# Minibinder variants against an HTH asnC-type domain-containing protein

The binder covered a surface of the target, an HTH asnC-type domain-containing protein, made up of β-strands and the helices and loops beside them. This surface offered exposed backbone for hydrogen bonding and a spread of hydrophobic side chains, with charged residues among them. All structures and binding effects described here were predicted, and none were measured.

Target sequence: MPGRRAVVCQRGLVASTWSGPVRSFSGDFQISRRNAVQNLDEIDLKIITHLQDDARTSTARLAKEIGVARTTVISRIARLERDGVIAGYSLRLSREVIDGLVQAFVGITVEARSGPDVIRKLSKIVEIQTLCSVSGEFDYMLMLQAPSPARLDRLLDEIGSIEGVARTRTSVVLSRKIERGTQLF

Starting binder sequence: SPHMYEIDNRDKPFLHALLRFVYYARQGDPRYREALREFRRELAALRGNENYPEYREVLRALRREVLGE

The predicted pose of the binder on its target:
């Protein structure tokens, strides 16, 4: 199956599309990840979809639902992990927990040549859920999540004080209409 | 069409009032009523600000999206 997909994920691609490696910046690991995605077949995609829905699904249940041998599922998951297609597992927080947070998108413009330094400083702010280089009037767009308005306000001050940041504009999330994980289409 | 406008971070009291309102309203905390009054006061204080027409539309968006009006 020709499975090459250009995965443009605002969460996963911000750091990884700088032509640099992700996590530990020692490798240009992006090339390796793209090749692994290119080789996905229908069984691989079904495994990924089921695990995205419930990461605790047993290999026996996956095999039954996909219609393949359990040993096939085991070997495919091992390969997906080894090749870095599955980078890890996480949990989804409840709506009630998430509704207790304040969320905002922040558009940032930077001075000429300041982008890399600004990105390095932004990367230290754990409340940034995503950070993307974008087209349009802003150079970057990020999303903050914080436990209180006061914390978010301090984060906005910190971001605006970064040397090289020329302007920031904030859009407060009023309600979340659709929340989906990444889809391989 | 009504849509969410960006708030200039220089308009901090207005932005802060908006954050507080959304925070209390989402939790069902009755303090959202006072936060809404504060938001309206901060909006009125920005009459004459270049962003005021856009900020006025934020109030309509709040009523629709957060209060269900």
């Amino acid at each position: 199956m020709p499975g090459r997909r250009a995965v443009v994920c605002q969460r996963g691609l911000v750091a990884s599309t700088w032509s640099g490696p992700v996590r530990s910046f020692s490798g240009d690991f992006q090339i390796s990840r793209r090749n692994a995605v290119q080789n996905l077949d229908e069984i691989d995609l079904k495994i990924i979809t089921h695990l995205q829905d419930d990461a605790r699904t047993s290999t026996a249940r996956l095999a039954k639902e996909i219609g393949v041998a359990r040993t096939t599922v085991i070997s495919r998951i091992a390969r997906l992990e080894r090749d870095g297609v599955i980078a890890g597992y996480s949990l989804r927080l409840s709506r009630e927990v998430i509704d207790g947070l304040v969320q905002a998108f922040v558009g940032i413009t930077v001075e000429a040549r300041s982008g890399p330094d600004v990105i390095r400083k932004l990367s230290k702010i754990v409340e940034i859920q995503t950070l993307c280089s974008v087209s349009g009037e802003f150079d970057y767009m990020l999303m903050l999540q914080a436990p209180s308005p006061a914390r978010l306000d301090r984060l906005l001050d910190e971001i605006g004080s970064i040397e090289g940041v020329a302007r920031t504009r904030t859009s407060v999330v009023l309600s979340r209409k659709i929340e989906r994980g990444t889809q391989l289409f | 069409s009504p849509h969410m406008y960006e708030i200039d971070n220089r308009d901090k009291p207005f932005l802060h009032a908006l954050l507080r309102f959304v925070y209390y309203a989402r939790q069902g905390d009755p303090r959202y009523r006072e936060a809404l009054r504060e938001f309206r006061r901060e909006l009125a204080a920005l009459r004459g600000n270049e962003n005021y027409p856009e900020y006025r539309e934020v109030l309509r968006a709040l009523r629709r999206e957060v209060l269900g009006e």

The 69-residue binder met the target through its N-terminal loop, helix 1 and helix 3. Each trial mutated the best design so far, called the reference, and was compared with it. Mutations were carried forward only when the variant became the new reference.

## Trial 1: H16S and R20Y

With H16S and R20Y, the predicted grip on the target tightened. In helix 1, His16 had only grazed target Pro149 and Asp153, whereas the smaller Ser16 hydrogen-bonded to Asp153. Tyr20 lay against Pro149 as Arg20 had, offering the kind of flat aromatic face that suits a proline ring. Binder Lys12 also gained a hydrogen bond to the Asp153 backbone. Either mutation could have been responsible, and both entered the reference.

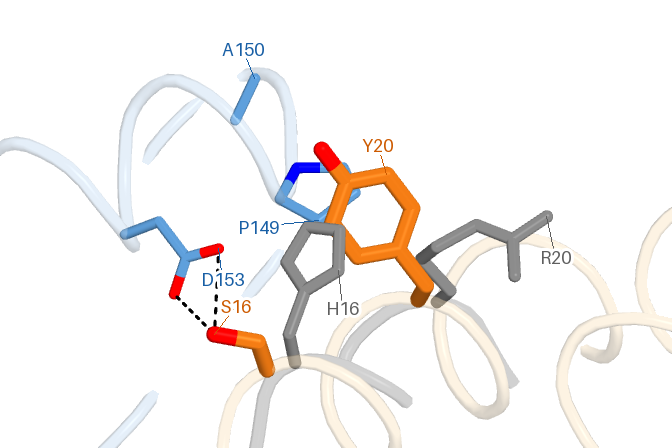
R20Y and H16S, with old side chains in gray, new ones in orange, and target Pro149, Ala150 and Asp153 in blue. Dashes in these pictures mark polar contacts in a single prediction; the discussion ignores those that don't recur across predictions.

## Trial 2: N9H and L15F

The binder bearing N9H and L15F was predicted to stick less well than the reference. Asn9, in the loop, had paired backbone to backbone with target Thr168. His9 hydrogen-bonded to target Leu156, Asp157 and Thr168 but lacked that pairing. In helix 1, Phe15 kept the leucine's contacts and added target Val172, while binder Lys12 and Ser16 lost their hydrogen bonds to target Asp153. The bulkier residues may have unsettled their neighbours, and neither was kept.

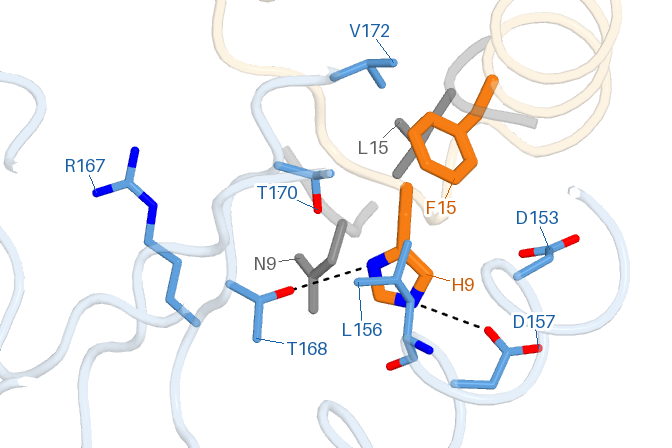
N9H and L15F, with target Leu156, Asp157, Thr168, Thr170 and Val172.

## Trial 3: Y20M and E65W

When Y20M and E65W were made, the expected binding was poorer. Met20 still rested on target Pro149. In helix 3, Glu65 had touched target Leu174, hydrogen-bonded to Ser175 and formed a salt bridge with Lys177, and the uncharged Trp65 kept only Leu174. Losing those polar bonds was a plausible cause, although removing the tyrosine may also have mattered.

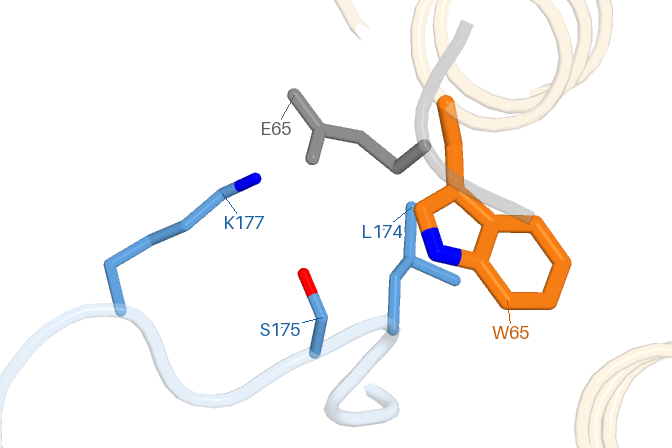
E65W, with target Leu174, Ser175 and Lys177.

## Trial 4: D8V and E65N

As a result of D8V and E65N, predicted affinity was lost. Loop position 8 made little contact as either aspartate or valine. The shorter, neutral Asn65 stayed on target Leu174, but lost Ser175 and traded the Lys177 salt bridge for a hydrogen bond. The binder also shifted, breaking the backbone bond between its Ile7 and target Thr170. The effects of the two mutations could not be separated.

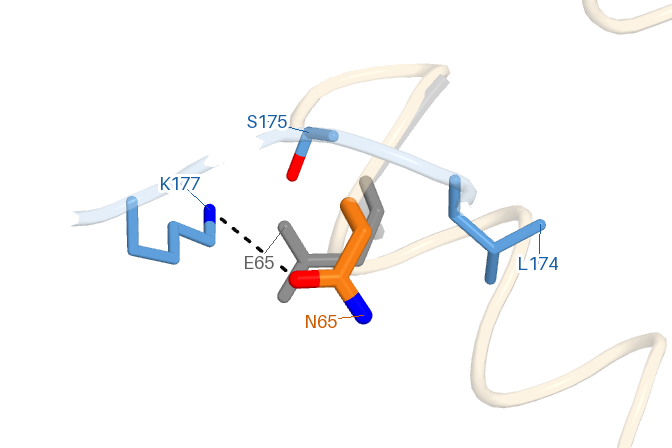
E65N, with target Leu174, Ser175 and Lys177.

## Trial 5: E6M and V66L

The modelled grip of the E6M and V66L variant tightened. Glu6, in the loop, had formed a salt bridge with target Arg169 but sat near the like charge of target Glu137. Met6 kept the packing against target Phe138 and Arg169 and extended it to Thr170 and Ser171. Broader packing without repulsion may have outweighed the lost salt bridge. In helix 3, Leu66 touched target Leu174 as Val66 had. Both mutations joined the reference, their separate contributions unknown.

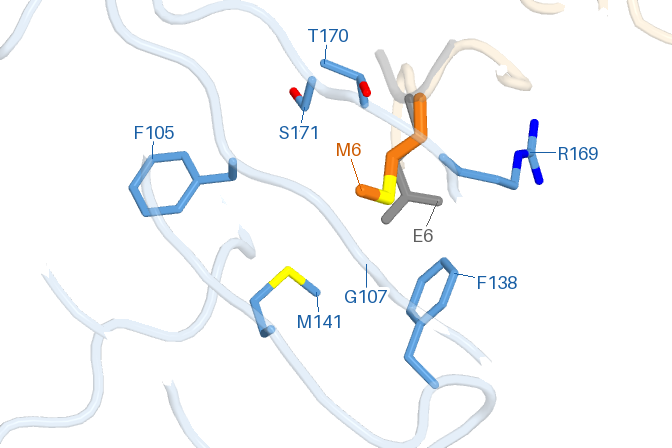
E6M, with target Phe138, Arg169, Thr170 and Ser171.

## Trial 6: L62A

The binder bearing L62A was predicted to stick better than the reference, and replaced it. Leucine and alanine at this helix 3 position both contacted target Leu174. Binder Glu65 gained packing against target Ser175, while binder Glu54 lost its salt bridge to target Arg169. The smaller side chain may have let the helix settle more comfortably, but the contacts gave no clear explanation.

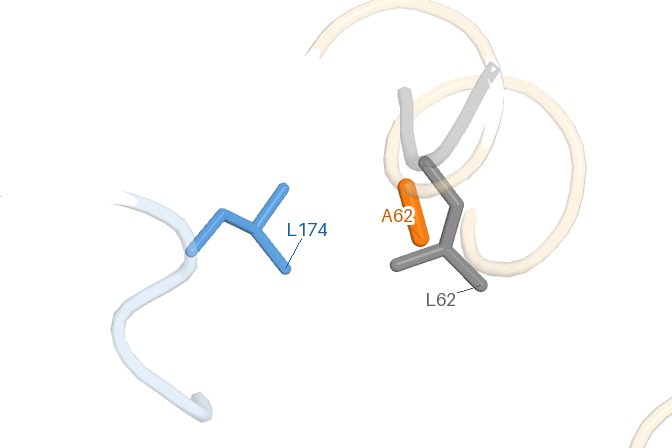
L62A, with target Leu174.

## Trial 7: L66R

Once L66R was made, computed binding was poorer. Leu66 by now only brushed target Leu174, and Arg66 found no lasting partner. Nearby, binder Ala62 lost Leu174 while binder Leu67 gained it, and Glu65 stopped packing against target Ser175. This suggested an indirect cost, with the long, charged side chain altering how helix 3 sat.

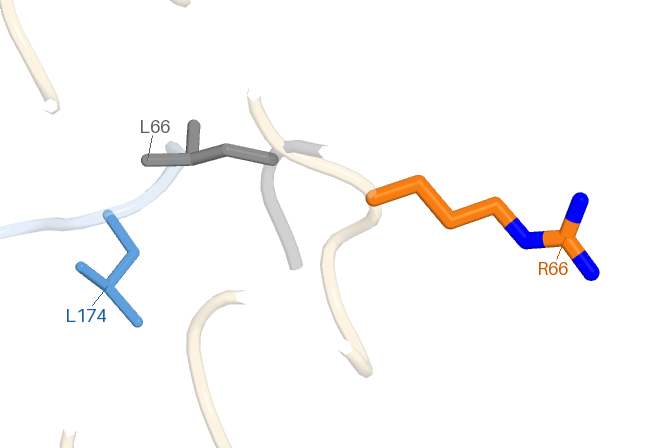
L66R, with target Leu174.

## Trial 8: L15M and Y23E

As a result of L15M and Y23E, a great deal of predicted affinity was lost. Met15 retained the leucine's contacts with target Leu156 and Thr170. Further along helix 1, Tyr23 had spanned target Val102 and Pro149, but Glu23 reached only the proline. Placing a carboxylate on this nonpolar patch seemed the likelier cause, though neither mutation was tried alone.

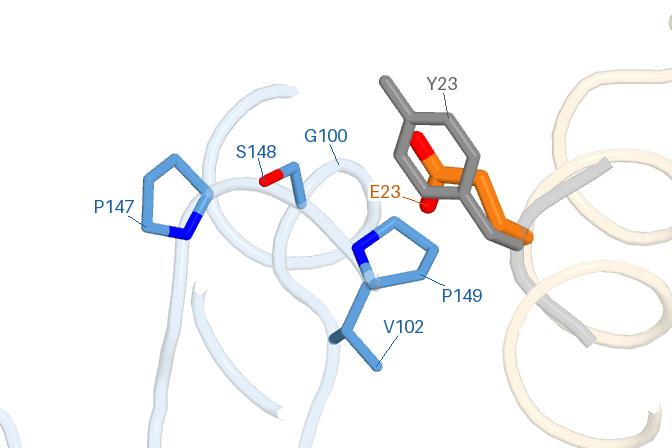
Y23E, with target Gly100, Val102, Pro147, Ser148 and Pro149.

## Trial 9: Y20V and V22F

With Y20V and V22F, both in helix 1, the predicted grip loosened. The short Val20 lost the tyrosine's contact with target Pro149. Phe22 kept the contact that Val22 had made with target Leu174 and added Val102. The extra packing may have been too little to make up for the missing tyrosine, or the new ring may itself have fitted poorly.

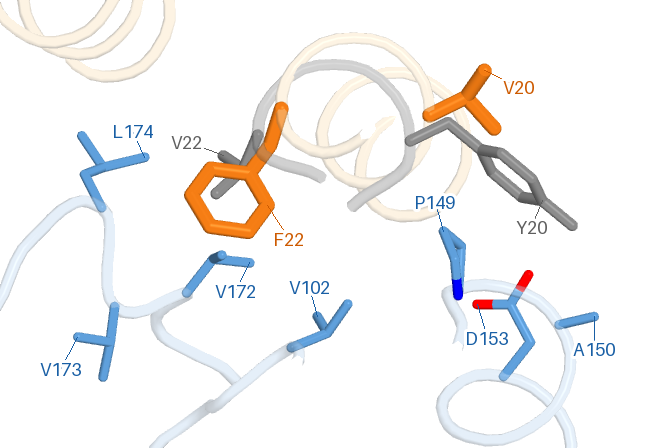
V22F and Y20V, with target Val102, Pro149, Val172 and Leu174.

## Trial 10: M6H

The binder bearing M6H was modelled as sticking less well than the reference. His6 still lay against target Phe138 and Arg169 and hydrogen-bonded to Ser171, but gave up the methionine's packing against Thr170 and Ser171. A polar bond was apparently a poor exchange for nonpolar coverage of this strand.

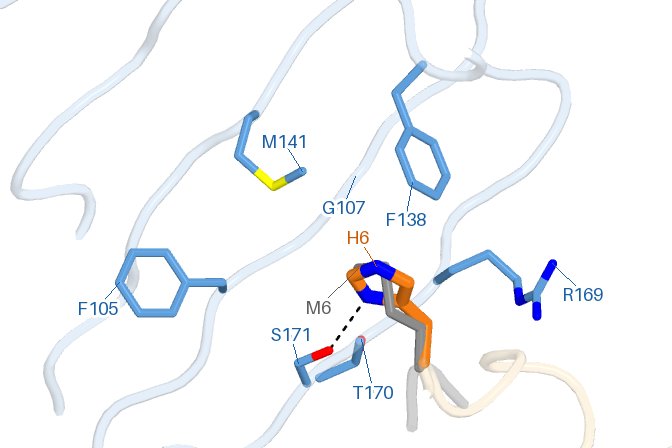
M6H, with target Phe138, Arg169, Thr170 and Ser171.

## Trial 11: M6P and Y20R

When M6P and Y20R were made, binding was expected to be poorer. Pro6 retained target Arg169 but lost Phe138, Thr170 and Ser171, probably because its short, rigid ring lacked methionine's reach. Arg20 restored the starting residue and still touched target Pro149. The contact losses pointed to position 6, without ruling out a cost at position 20.

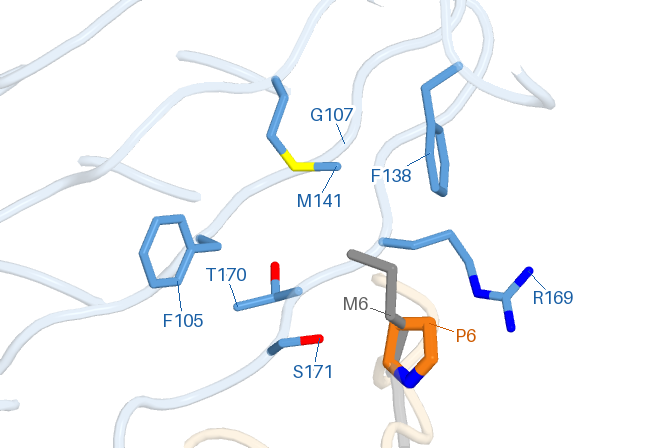
M6P, with target Phe138, Arg169, Thr170 and Ser171.

## Trial 12: M6F and L19I

With M6F and L19I, predicted affinity was neither clearly gained nor lost, so the reference stood. Phe6 kept all the methionine's partners and added target Met141, and binder Tyr5 gained a backbone hydrogen bond to target Ser171. In helix 1, Ile19 stayed on target Leu152 but exchanged Val172 for Pro149. Both hydrophobic swaps may have been tolerated, or their effects may have cancelled.

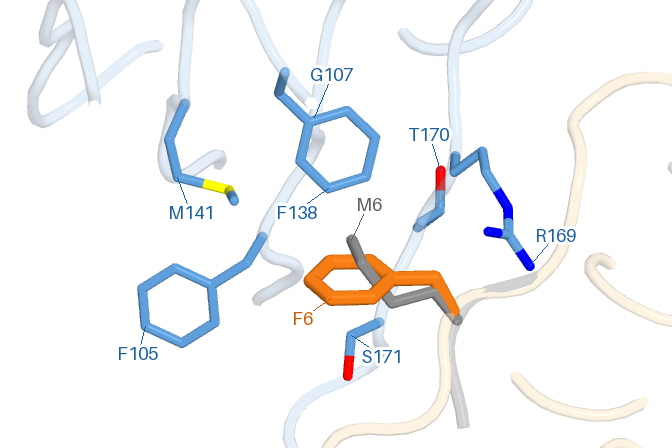
M6F, with target Phe138, Met141, Arg169, Thr170 and Ser171.

## Trial 13: N9Y

The computed grip of the N9Y variant stayed about the same, and the mutation was not kept. Tyr9 gave up the asparagine's packing against target Thr168 and instead leaned on and hydrogen-bonded to target Asp157. The backbone pairing with Thr168 survived, as it had not in the His9 variant, suggesting that the main chain mattered more here than the side chain.

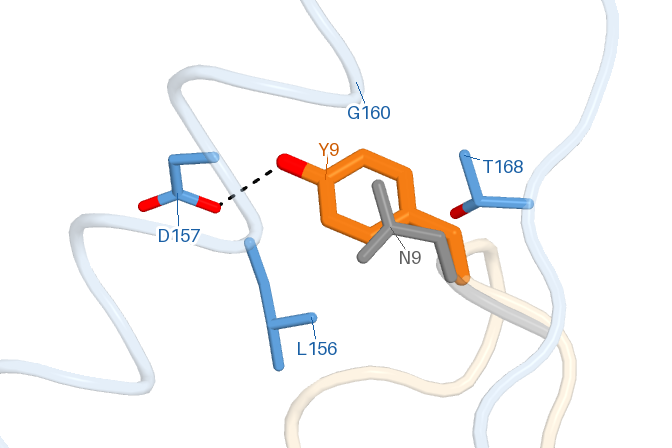
N9Y, with target Leu156, Asp157, Gly160 and Thr168.

## Trial 14: L15S

The binder bearing L15S was predicted to stick far worse than the reference. Leu15 had nestled against target Leu156 and Thr170, whereas the small, polar Ser15 made no stable contact. The binder shifted, and its Met6 came away from target Phe138, Thr170 and Ser171. This single mutation implied that Leu15 anchored helix 1 and helped hold the loop in place.

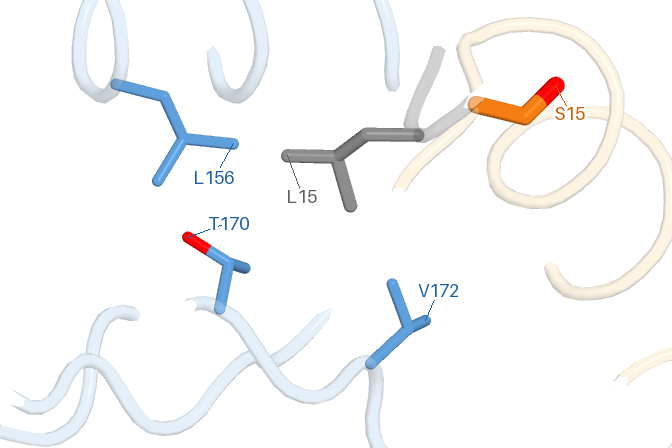
L15S, with target Leu156, Thr170 and Val172.

## Trial 15: L15G and R26L

When L15G and R26L were made, modelled binding was far poorer. Gly15 had no side chain to offer target Leu156 and Thr170, and glycine also tends to destabilize helices. Arg26, also in helix 1, had hydrogen-bonded to target Gln103 and the backbone of Asp99, Leu101 and Val173. Leu26 merely skimmed target Asp99 and Leu174. Given L15S, removing Leu15 could have explained much of the drop, leaving the share of R26L uncertain.

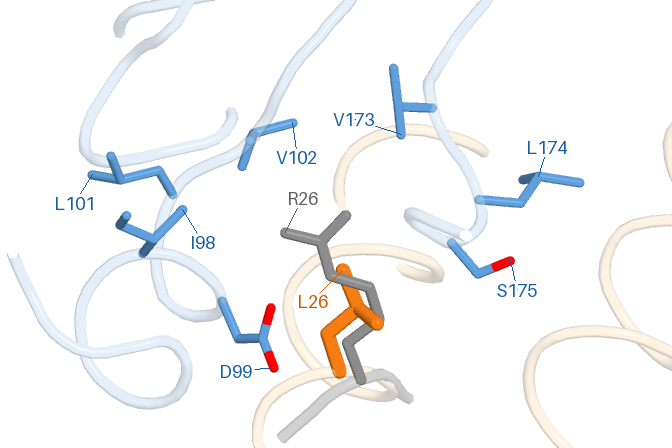
R26L, with target Asp99, Leu101, Val173 and Leu174.

## Trial 16: L19W

As a result of L19W, computed affinity was lost. Leu19 had sat against target Leu152 and Val172. Trp19 kept both, added target Val102, Ala104, Pro149, Leu156 and Thr170, and hydrogen-bonded to Asp153, while binder Val22 lost target Leu174. The large indole may have crowded the interface, so that touching more residues did not mean fitting better.

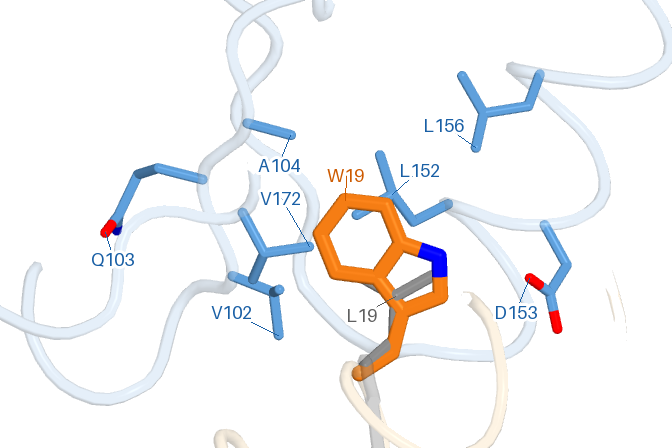
L19W, with target Val102, Ala104, Leu152, Asp153, Leu156 and Val172.

## Trial 17: L19I and R26Q

With L19I and R26Q, the predicted grip neither tightened nor loosened appreciably, and the reference stood. Ile19 again traded target Val172 for Pro149. Gln26 replaced the arginine's hydrogen-bond network with a bond to the backbone of target Leu174. Unless Ile19 compensated, that network was less important than it looked.

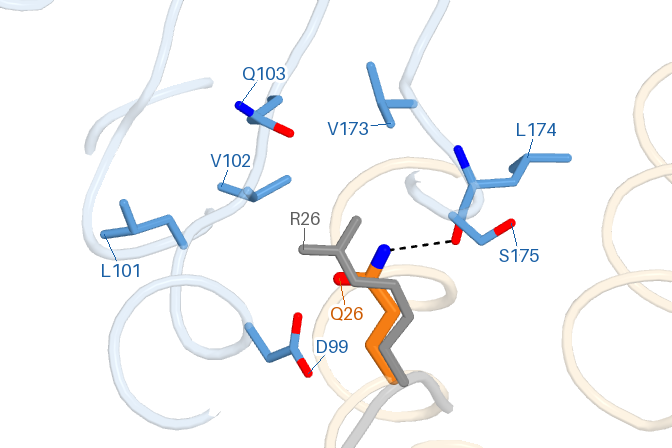
R26Q, with target Asp99, Leu101, Gln103, Val173 and Leu174.

## Trial 18: M6F and V58L

The binder bearing M6F and V58L was expected to stick about as well as the reference, and did not replace it. Phe6 again added target Met141, and binder Met4 and Tyr5 picked up contacts with target Ser171. Position 58, in helix 3, had no lasting target contact as valine or leucine. Together with trial 12, this suggested that phenylalanine was a fair substitute for Met6.

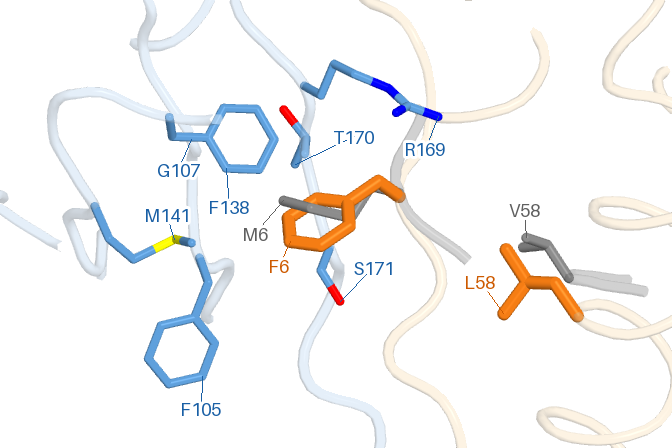
M6F and V58L, with target Phe105, Phe138, Met141, Arg169, Thr170 and Ser171.

## The design with E6M, H16S, R20Y, L62A and V66L

The best design was the reference set in trial 6. It was predicted to bind far better than the starting binder, and its interface was modelled with confidence.

Final binder sequence: SPHMYMIDNRDKPFLSALLYFVYYARQGDPRYREALREFRRELAALRGNENYPEYREVLRAARRELLGE

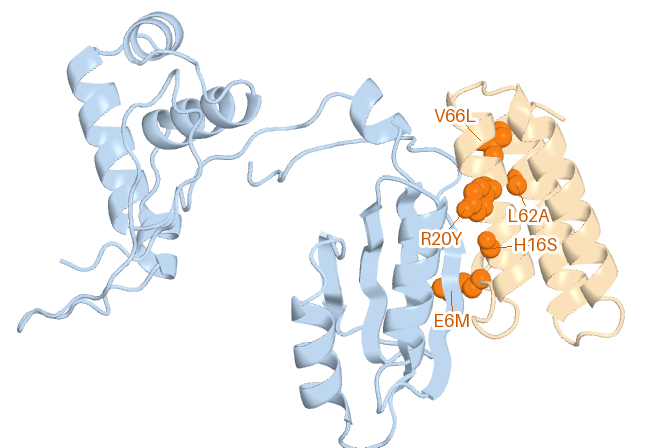
The whole final complex, with the target in pale blue, the binder in pale orange and the side chains that differ from the start as orange spheres.

## What the predictions favored

The predictions favored a hydrophobic face on binder helix 1, with Leu15 against target Leu156 and Thr170 as the best-supported anchor. Position 19 suited a medium aliphatic side chain against target Leu152. Tyr20 and Tyr23 around target Pro149, and Ser16 beside target Asp153, were also favored, though only on evidence from paired mutations. At position 26, either arginine or glutamine could bond to the target backbone.

In the binder's loop, the better designs had methionine or phenylalanine at position 6, against target Phe138 and Arg169 to Ser171, and backbone pairing from positions 7 and 9 to target Thr170 and Thr168. On helix 3, they had a small residue at 62 beside target Leu174, leucine at 66, and glutamate at 65 facing target Ser175 and Lys177.

The predictions argued most strongly against a small or polar residue at binder position 15. They also disfavored histidine at 6, tryptophan at 19 and arginine at 66 and, less certainly, proline at 6, an acid at 23 and the loss of Glu65.